The binder covers a surface of the Cocleimonas CBS domain protein made largely of loops, bordered by a helix and short stretches of strand. Small hydrophobic patches lie among polar and acidic side chains, and the binder, a 113-residue nanobody, meets them with its CDRs and part of its framework. All structures and binding changes here come from computational prediction, not from experiment.

Target sequence: MKTINQILDVKGNQVYVTTPETCVIDAVKEMAKMKCGALIVLQESDIVGVITEQDFTRRVLLNDLDTNKTKVGEVMSSEVAVIEPQKTVSEGMAIMTDKRIRHLPVIDSNNDLIGIISIGDLVKEVIAEQETIIGQLEQYIHS

Starting nanobody: QVQLVESGGGLVQPGRSLRLSCAASGYTISNRAIAWYRQAPGKQRELVASIFPSGYTNYADSVKGRFTISRDNGKNTVYLQMNSLKPEDTAVYYCNVMGTNYWGQGTQVTVSS

Here is the predicted structure of the unmutated complex.
Amino acid sequence: MKTINQILDVKGNQVYVTTPETCVIDAVKEMAKMKCGALIVLQESDIVGVITEQDFTRRVLLNDLDTNKTKVGEVMSSEVAVIEPQKTVSEGMAIMTDKRIRHLPVIDSNNDLIGIISIGDLVKEVIAEQETIIGQLEQYIHS
Amino acid sequence: QVQLVESGGGLVQPGRSLRLSCAASGYTISNRAIAWYRQAPGKQRELVASIFPSGYTNYADSVKGRFTISRDNGKNTVYLQMNSLKPEDTAVYYCNVMGTNYWGQGTQVTVSS
């Protein structure tokens, strides 16, 4: 099973971040411009939350909050789990399932944020690995 | 070796301007959010301004309209233009690659008559 670091090598190391003091409309504009569905919320060097497009819809729009005055820190998901790059895809999926979260910031041994992994990234890798195993078995059977 | 080197600080009179620079070496900052922080003696470090890979910028309320953060990716450098300086802007100013332990050593800004 591949490691999180191997997925980041293919996916890229772009880190999508914001701050608790950013207005939610500006956070959504950032997601749109960077074509991502989530931002990691940072206060200094600390990860303090994650905000997603779903958070914007459910916590801002459905509650009729003013998007120009509401801050990310007011509506973000503050229960954050992280993962180290040497962990496996299975370990990442287990954390996401246990915590009921869809994104994991990746933190290296120096406590530096080096990337973000989504449930979709992990599922894509599982599917690709299964296709490889099936192809190897088919080749073995037909030899 | 990753280094962030701040420069441009000094002693100035109220109402004057300074331009701080944060030059990065050993690390490409174009795809990262970069922040300026400041810390006055006896106070907690506070976020002053940030710039994001998209070009979006954010400012503390106390500096809005007076400070401008900008980035020159060709020089791997971030700037903080500080206009209309006040005594309460006196602090050590640090730059940081957000989400990392990459910090500069700081540059002193003193605003005094």

Numbering is sequential along each chain, not by an antibody scheme. At the start, CDR1 lies against target Q14, V15 and L113, CDR2 runs from target V17 to the helix carrying D26, E30 and K33, and CDR3 meets target L42, S45 and D112. Each design is built on and compared with the template, the best design so far. Mutations always refer to the nanobody.

## Design 1: Y56K and Y102H

Y56, in CDR2, packs against target T22 and D26 and hydrogen-bonds to D26, while Y102, in CDR3, only grazes target D112. The pair is predicted to be deleterious. No reliable pose emerges, so any reason is a guess, but a flexible lysine may be a poor substitute for a ring, even beside an aspartate.

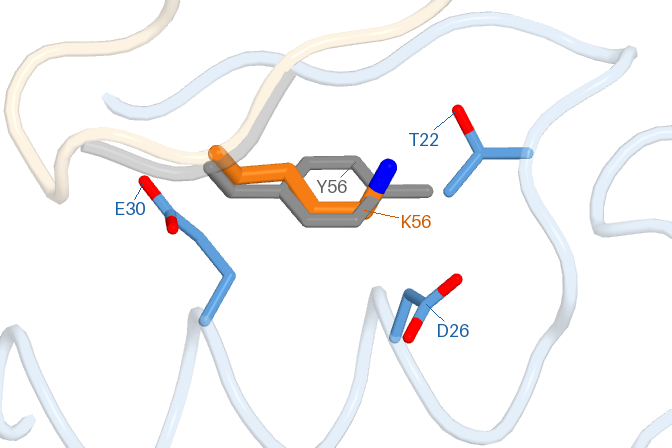
Y56K near target T22, D26 and E30, with the old side chain in gray, the new one in orange and target residues in blue. In every panel, a dashed line is a polar contact in that particular model; some don't hold up in repeat predictions, and the text doesn't count them.

## Design 2: Y56G and M98E

Y56 is replaced again, along with M98, the CDR3 residue resting on target L42. This design also ranks lower than the starting template, and its placement is uncertain. Glycine removes the ring altogether and glutamate brings charge to a hydrophobic contact; either could be responsible.

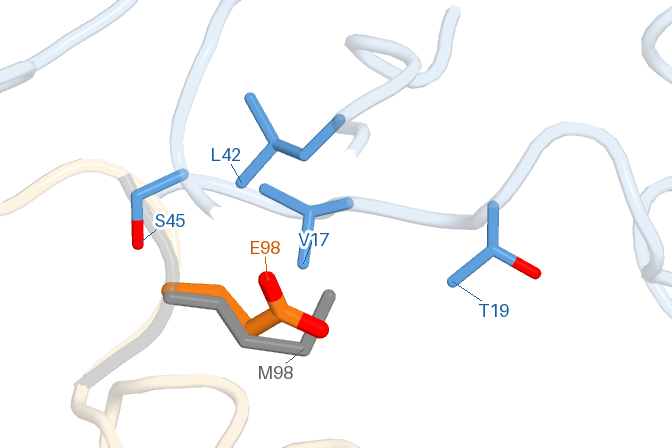
M98E with target V17, T19, L42 and S45.

## Design 3: F52Y and Y102K

F52, in CDR2, sits on target V17 and T18, and Y102 brushes target D112. The result is a far better predicted binder and becomes the template. Y52 keeps the V17 contact, and K102 forms a salt bridge with D112. Nanobody N96 and the G99 backbone gain hydrogen bonds to target S45, while those from Y37 to target E44 and N58 to target T22 go, as does M98's packing. The new charge pair is an appealing explanation, but this design cannot separate the mutations.

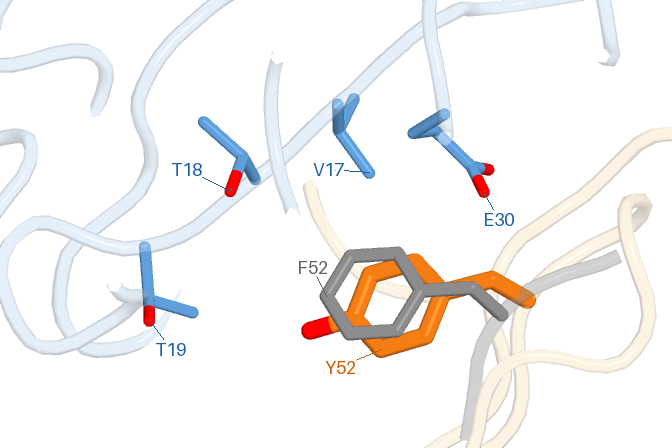
F52Y with target V17, T18, T19 and E30.

## Design 4: P53L

P53, in CDR2, touches target M34. Leucine here is predicted to be beneficial and is carried forward. It keeps M34 and reaches target Q14 and Y16, and the backbones of L53 and neighboring S54 now hydrogen-bond to target E30, although G99 loses its bond to target S45. The gain probably has two sources: leucine fills more space, and replacing proline frees a backbone NH to donate to the glutamate.

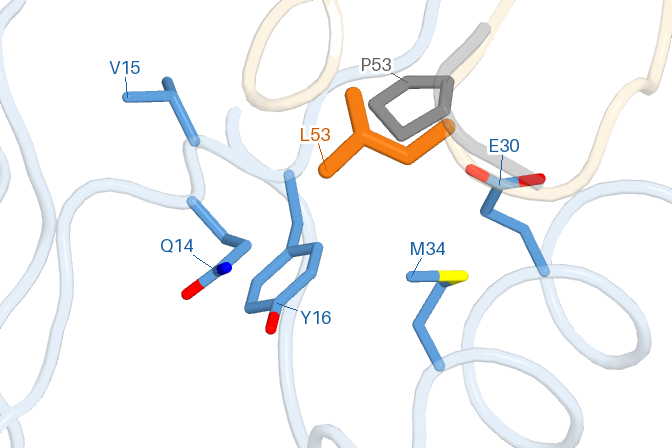
P53L with target Q14, V15, Y16, E30 and M34.

## Design 5: Y52F and L53V

Y52 rests on target V17, while L53 spans target Q14, Y16 and M34 and bonds to E30. The design ranks far lower. F52 shifts onto target T18 and E30, V53 retains only M34, and the backbone bonds from positions 53 and 54 to E30 vanish, though nanobody N58 regains target T22. Valine looks too short for this patch, but the change at 52 may contribute.

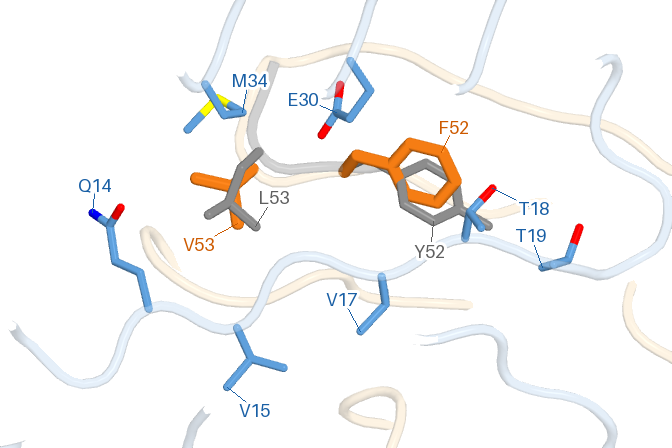
L53V and Y52F with target Q14, V15, V17, T18, E30 and M34.

## Design 6: R32Y and Y56W

R32, in CDR1, packs on target V15 and hydrogen-bonds to the backbone of target L113; Y56 lies over target T22 and D26. Together the mutations are predicted to be helpful, and both enter the template. The new residues keep the same partners, while M98 returns to target L42 and the T100 backbone bonds to target S45. Broader aromatic surfaces may fit these spots more snugly, though the contacts do not show which mutation matters.

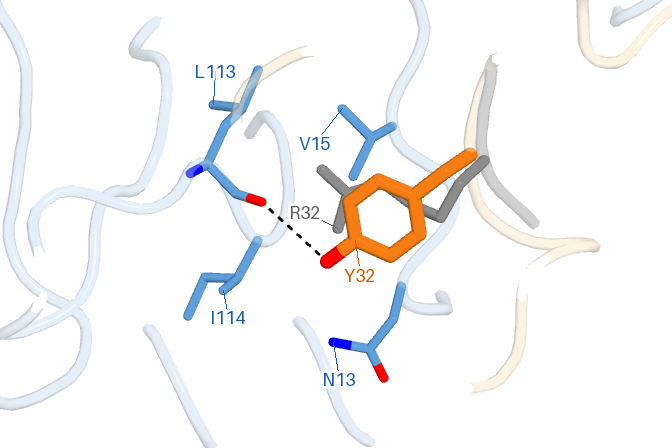
R32Y with target N13, V15, L113 and I114.

## Design 7: W56H

W56 covers target T22 and D26. Histidine makes this a poorer predicted binder. It still touches D26 but no longer T22, which suggests that the position needs a ring large enough to span both.

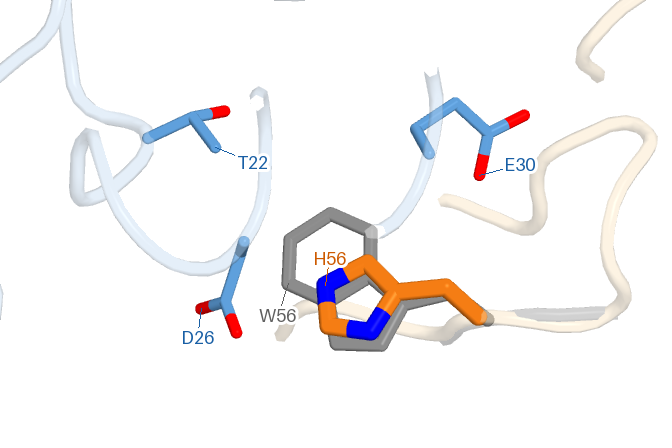
W56H with target T22, D26 and E30.

## Design 8: Y52F

This time Y52, on target V17, loses its hydroxyl with no accompanying mutation. The change is predicted to be harmful. F52 still packs on V17, and the only loss is a backbone hydrogen bond from nanobody S54 to target K33. Tyrosine is therefore preferred in this template, perhaps for how it seats CDR2, but its own contacts do not explain why.

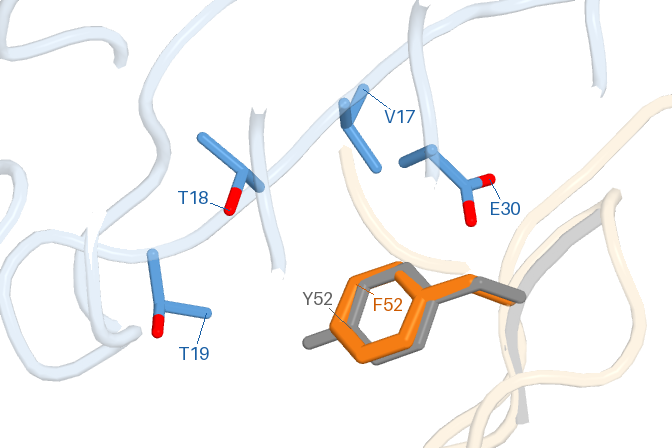
Y52F with target V17, T18, T19 and E30.

## Design 9: N31D and L53G

N31, in CDR1, packs against target N13 and Q14, hydrogen-bonds to Q14 and pairs backbone to backbone with target V15. L53 sits close by on target Q14, Y16 and M34. The combination is predicted to be strongly deleterious and yields no dependable pose. Glycine presumably empties the space leucine filled, while aspartate gives up asparagine's side-chain donor and adds charge.

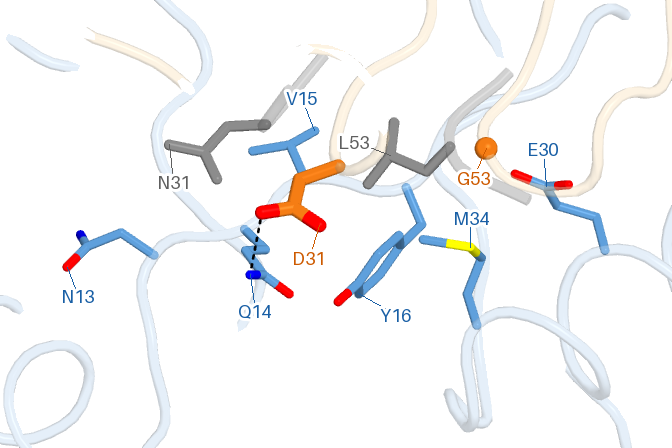
L53G and N31D with target N13, Q14, V15, Y16, E30 and M34.

## Design 10: N31V and S54G

N31 lies along target N13 to V15. S54 hydrogen-bonds to target E30 through both side chain and backbone, bonds to target K33, and packs on K33 and M34. This is a much poorer predicted binder. V31 keeps the V15 backbone pairing and Q14 packing but loses N13 and the Q14 hydrogen bond, and G54 holds only its backbone bond to E30. Both sites lose a polar side chain, so the cost may be shared.

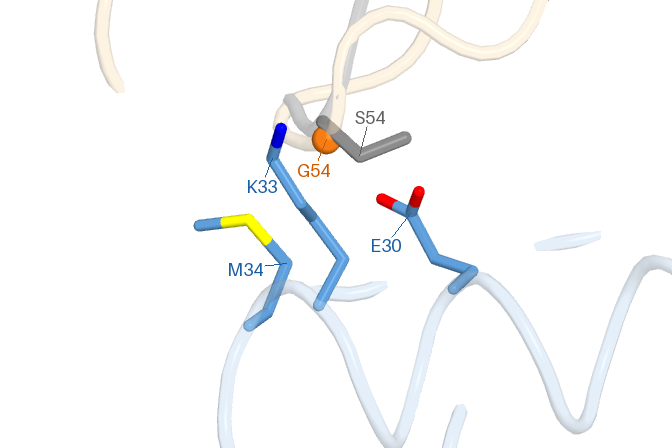
S54G with target E30, K33 and M34.

## Design 11: L53V and W56H

L53 contacts target Q14, Y16, E30 and M34, and W56 contacts target T22 and D26. With both made smaller, the design ranks far lower. V53 loses Y16 and the E30 bond, H56 merely skims target K29 and E30, and nanobody Y32 lets go of target L113. The drop exceeds that for W56H alone, suggesting that valine adds its own penalty.

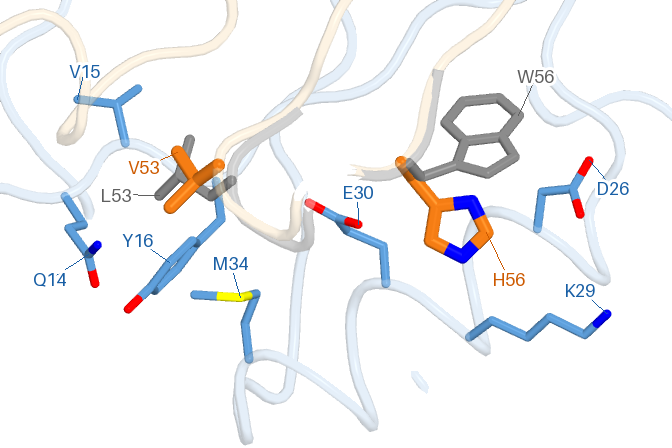
L53V and W56H with target Q14, Y16, D26, K29, E30 and M34.

## Design 12: N31D and L53F

N31 and L53 both touch target Q14, with N31 extending to N13 and V15, and L53 to Y16 and M34. The pair is predicted to be very harmful, and the complex cannot be modelled with confidence. Phenylalanine may be too bulky, but N31D is shared with design 9 and could account for both results.

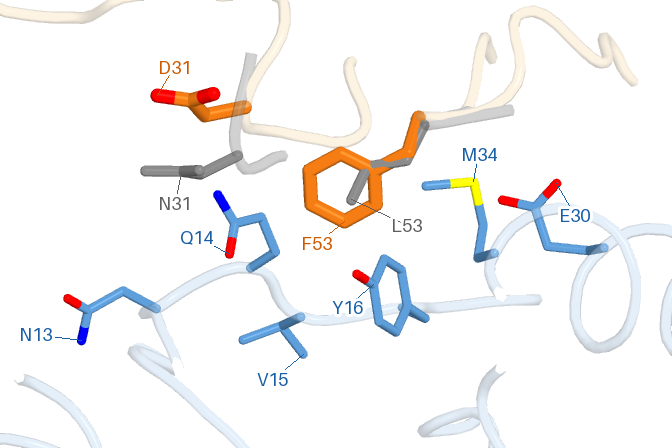
L53F and N31D with target N13, Q14, V15, Y16, E30 and M34.

## Design 13: N31F and L53I

The same residues flanking target Q14 now become an aromatic and an isomer of leucine. Again the design ranks far below the template. Packing largely survives, with I53 adding target V15 and nanobody Y37 touching target E44. Hydrogen bonds suffer instead: position 31 loses Q14, and the backbones at 53 and 54 lose target E30. Since valine also loses its E30 bond, β-branching at 53 may disturb the loop, though F31 could share the blame.

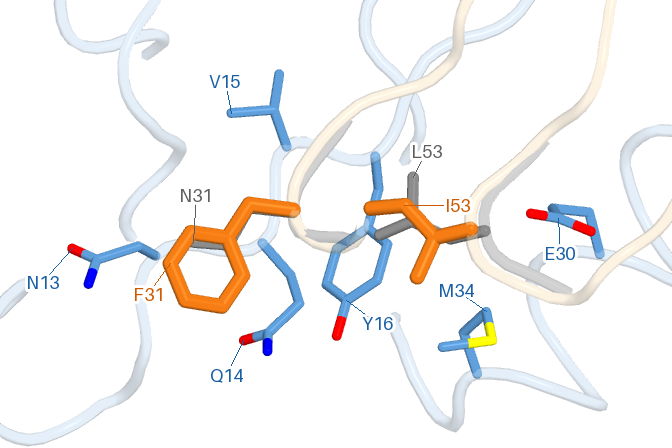
L53I and N31F with target N13, Q14, V15, Y16, E30 and M34.

## Design 14: S54V and W56K

S54 sits against target E30, K33 and M34, and W56 against target T22 and D26. Replacing both gives a far poorer predicted binder with no trustworthy pose. Valine cannot supply serine's hydroxyl and lysine lacks tryptophan's flat face, so CDR2 plausibly loses its hold on the helix.

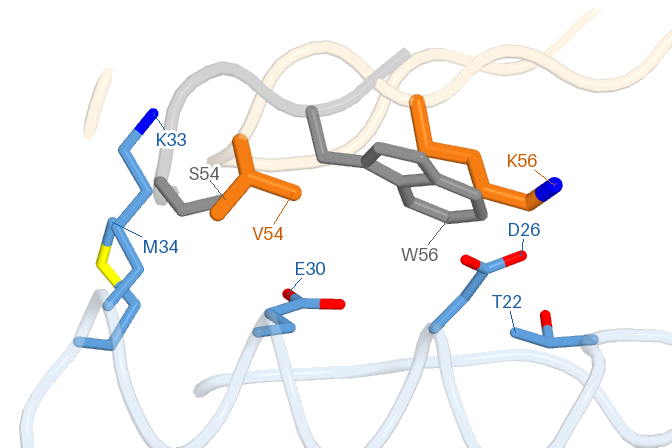
S54V and W56K with target T22, D26, E30, K33 and M34.

## Design 15: A33I

Nanobody A33, in CDR1, makes only glancing contact with target V17. Isoleucine is predicted to be highly deleterious, leaving the pose unresolved. The light contact apparently does not mean spare room, and a branched side chain may crowd V17 or the neighboring loops.

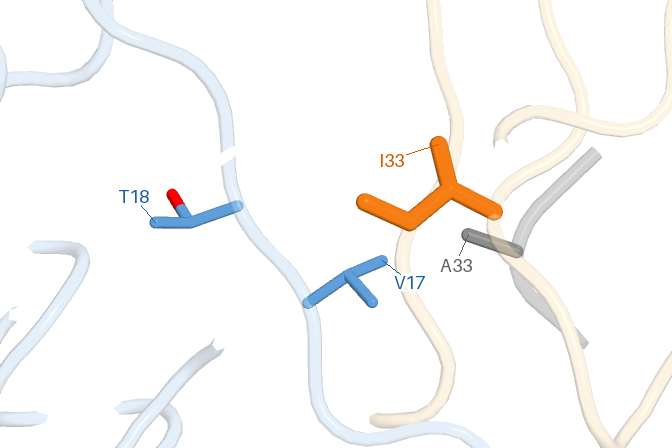
A33I with target V17 and T18.

## Design 16: G99N

G99, in CDR3, forms a backbone-to-backbone hydrogen bond with target L113. Asparagine ranks much lower, and no convincing complex is found. Glycine probably allows a close approach, or a backbone conformation, that a side chain would obstruct.

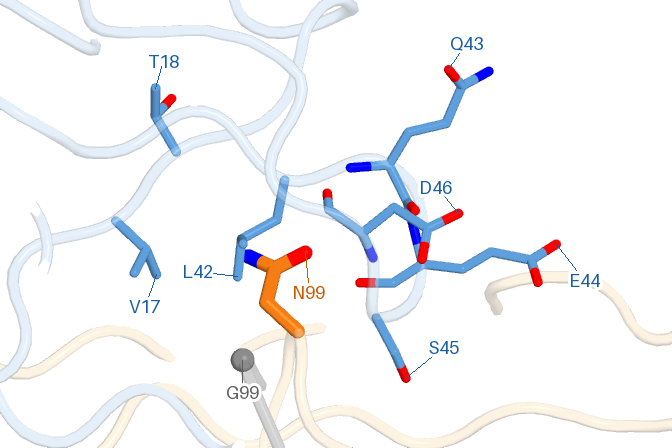
G99N laid onto the template's pose, with target V17, T18, L42 and Q43 to D46.

## Design 17: I34L and N101H

Nanobody I34, in CDR1, has no persistent target contact, and N101, in CDR3, bonds to target D112 through its backbone. This pair is predicted to be beneficial and is kept. H101 retains that bond, adds a side-chain hydrogen bond to D112 and packs on target S45 and N111. In the framework, Y37 gains packing on target E44 and W103 a hydrogen bond to S45. Histidine is the likelier contributor, although L34, still without steady contact, could act indirectly.

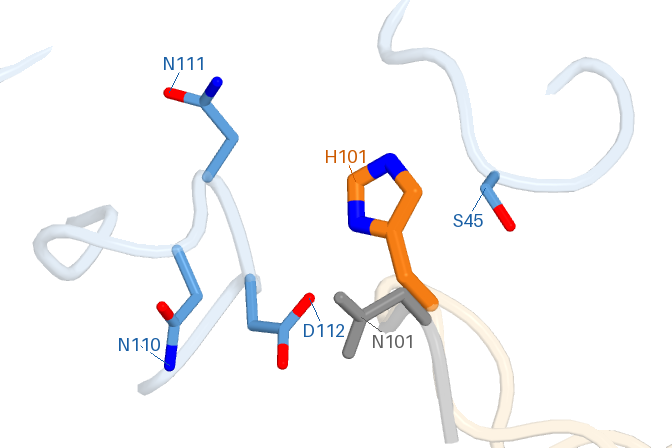
N101H with target S45, N110, N111 and D112.

## What the target favors

Design 17 is the best overall, a far better predicted binder than the start, with a confidently modelled interface. It carries R32Y, I34L, F52Y, P53L, Y56W, N101H and Y102K.

Final nanobody: QVQLVESGGGLVQPGRSLRLSCAASGYTISNYALAWYRQAPGKQRELVASIYLSGWTNYADSVKGRFTISRDNGKNTVYLQMNSLKPEDTAVYYCNVMGTHKWGQGTQVTVSS

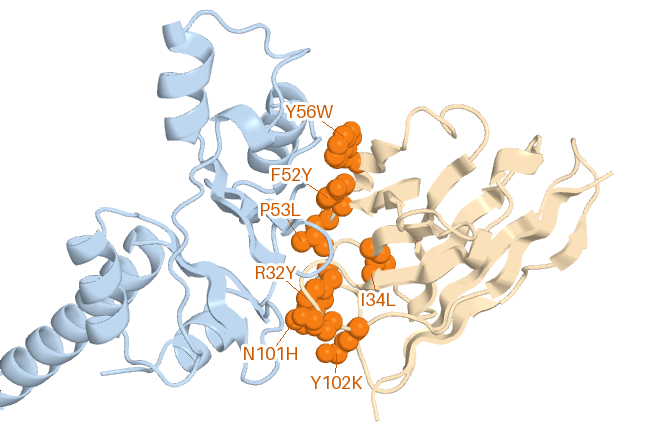
The final complex, with the target in pale blue, the nanobody in pale orange and side chains that differ from the start as orange spheres.

The predictions favor a CDR2 with tyrosine at 52 on target V17, leucine at 53 against target Q14, Y16 and M34, and a large aromatic at 56 across target T22 and D26. Target E30 is best met by the backbones of 53 and 54 and a serine hydroxyl at 54. In CDR1, the favored residues are asparagine at 31 and tyrosine at 32, along target N13 to V15 and L113. In CDR3, they are methionine at 98 on target V17 and L42, and histidine at 101 and lysine at 102 facing target D112, while framework R45 pairs with target E44. Support is firmest at 52, 53 and 56, where single mutations were compared; the other preferences rest on paired changes or contacts alone.

The clearest things to avoid, by these predictions, are added bulk at nanobody A33 or G99, phenylalanine at 52, proline at 53 and histidine at 56. Paired mutations also argue against β-branching at 53, replacing N31 or S54, and lysine at 56, despite the acidic target residues nearby.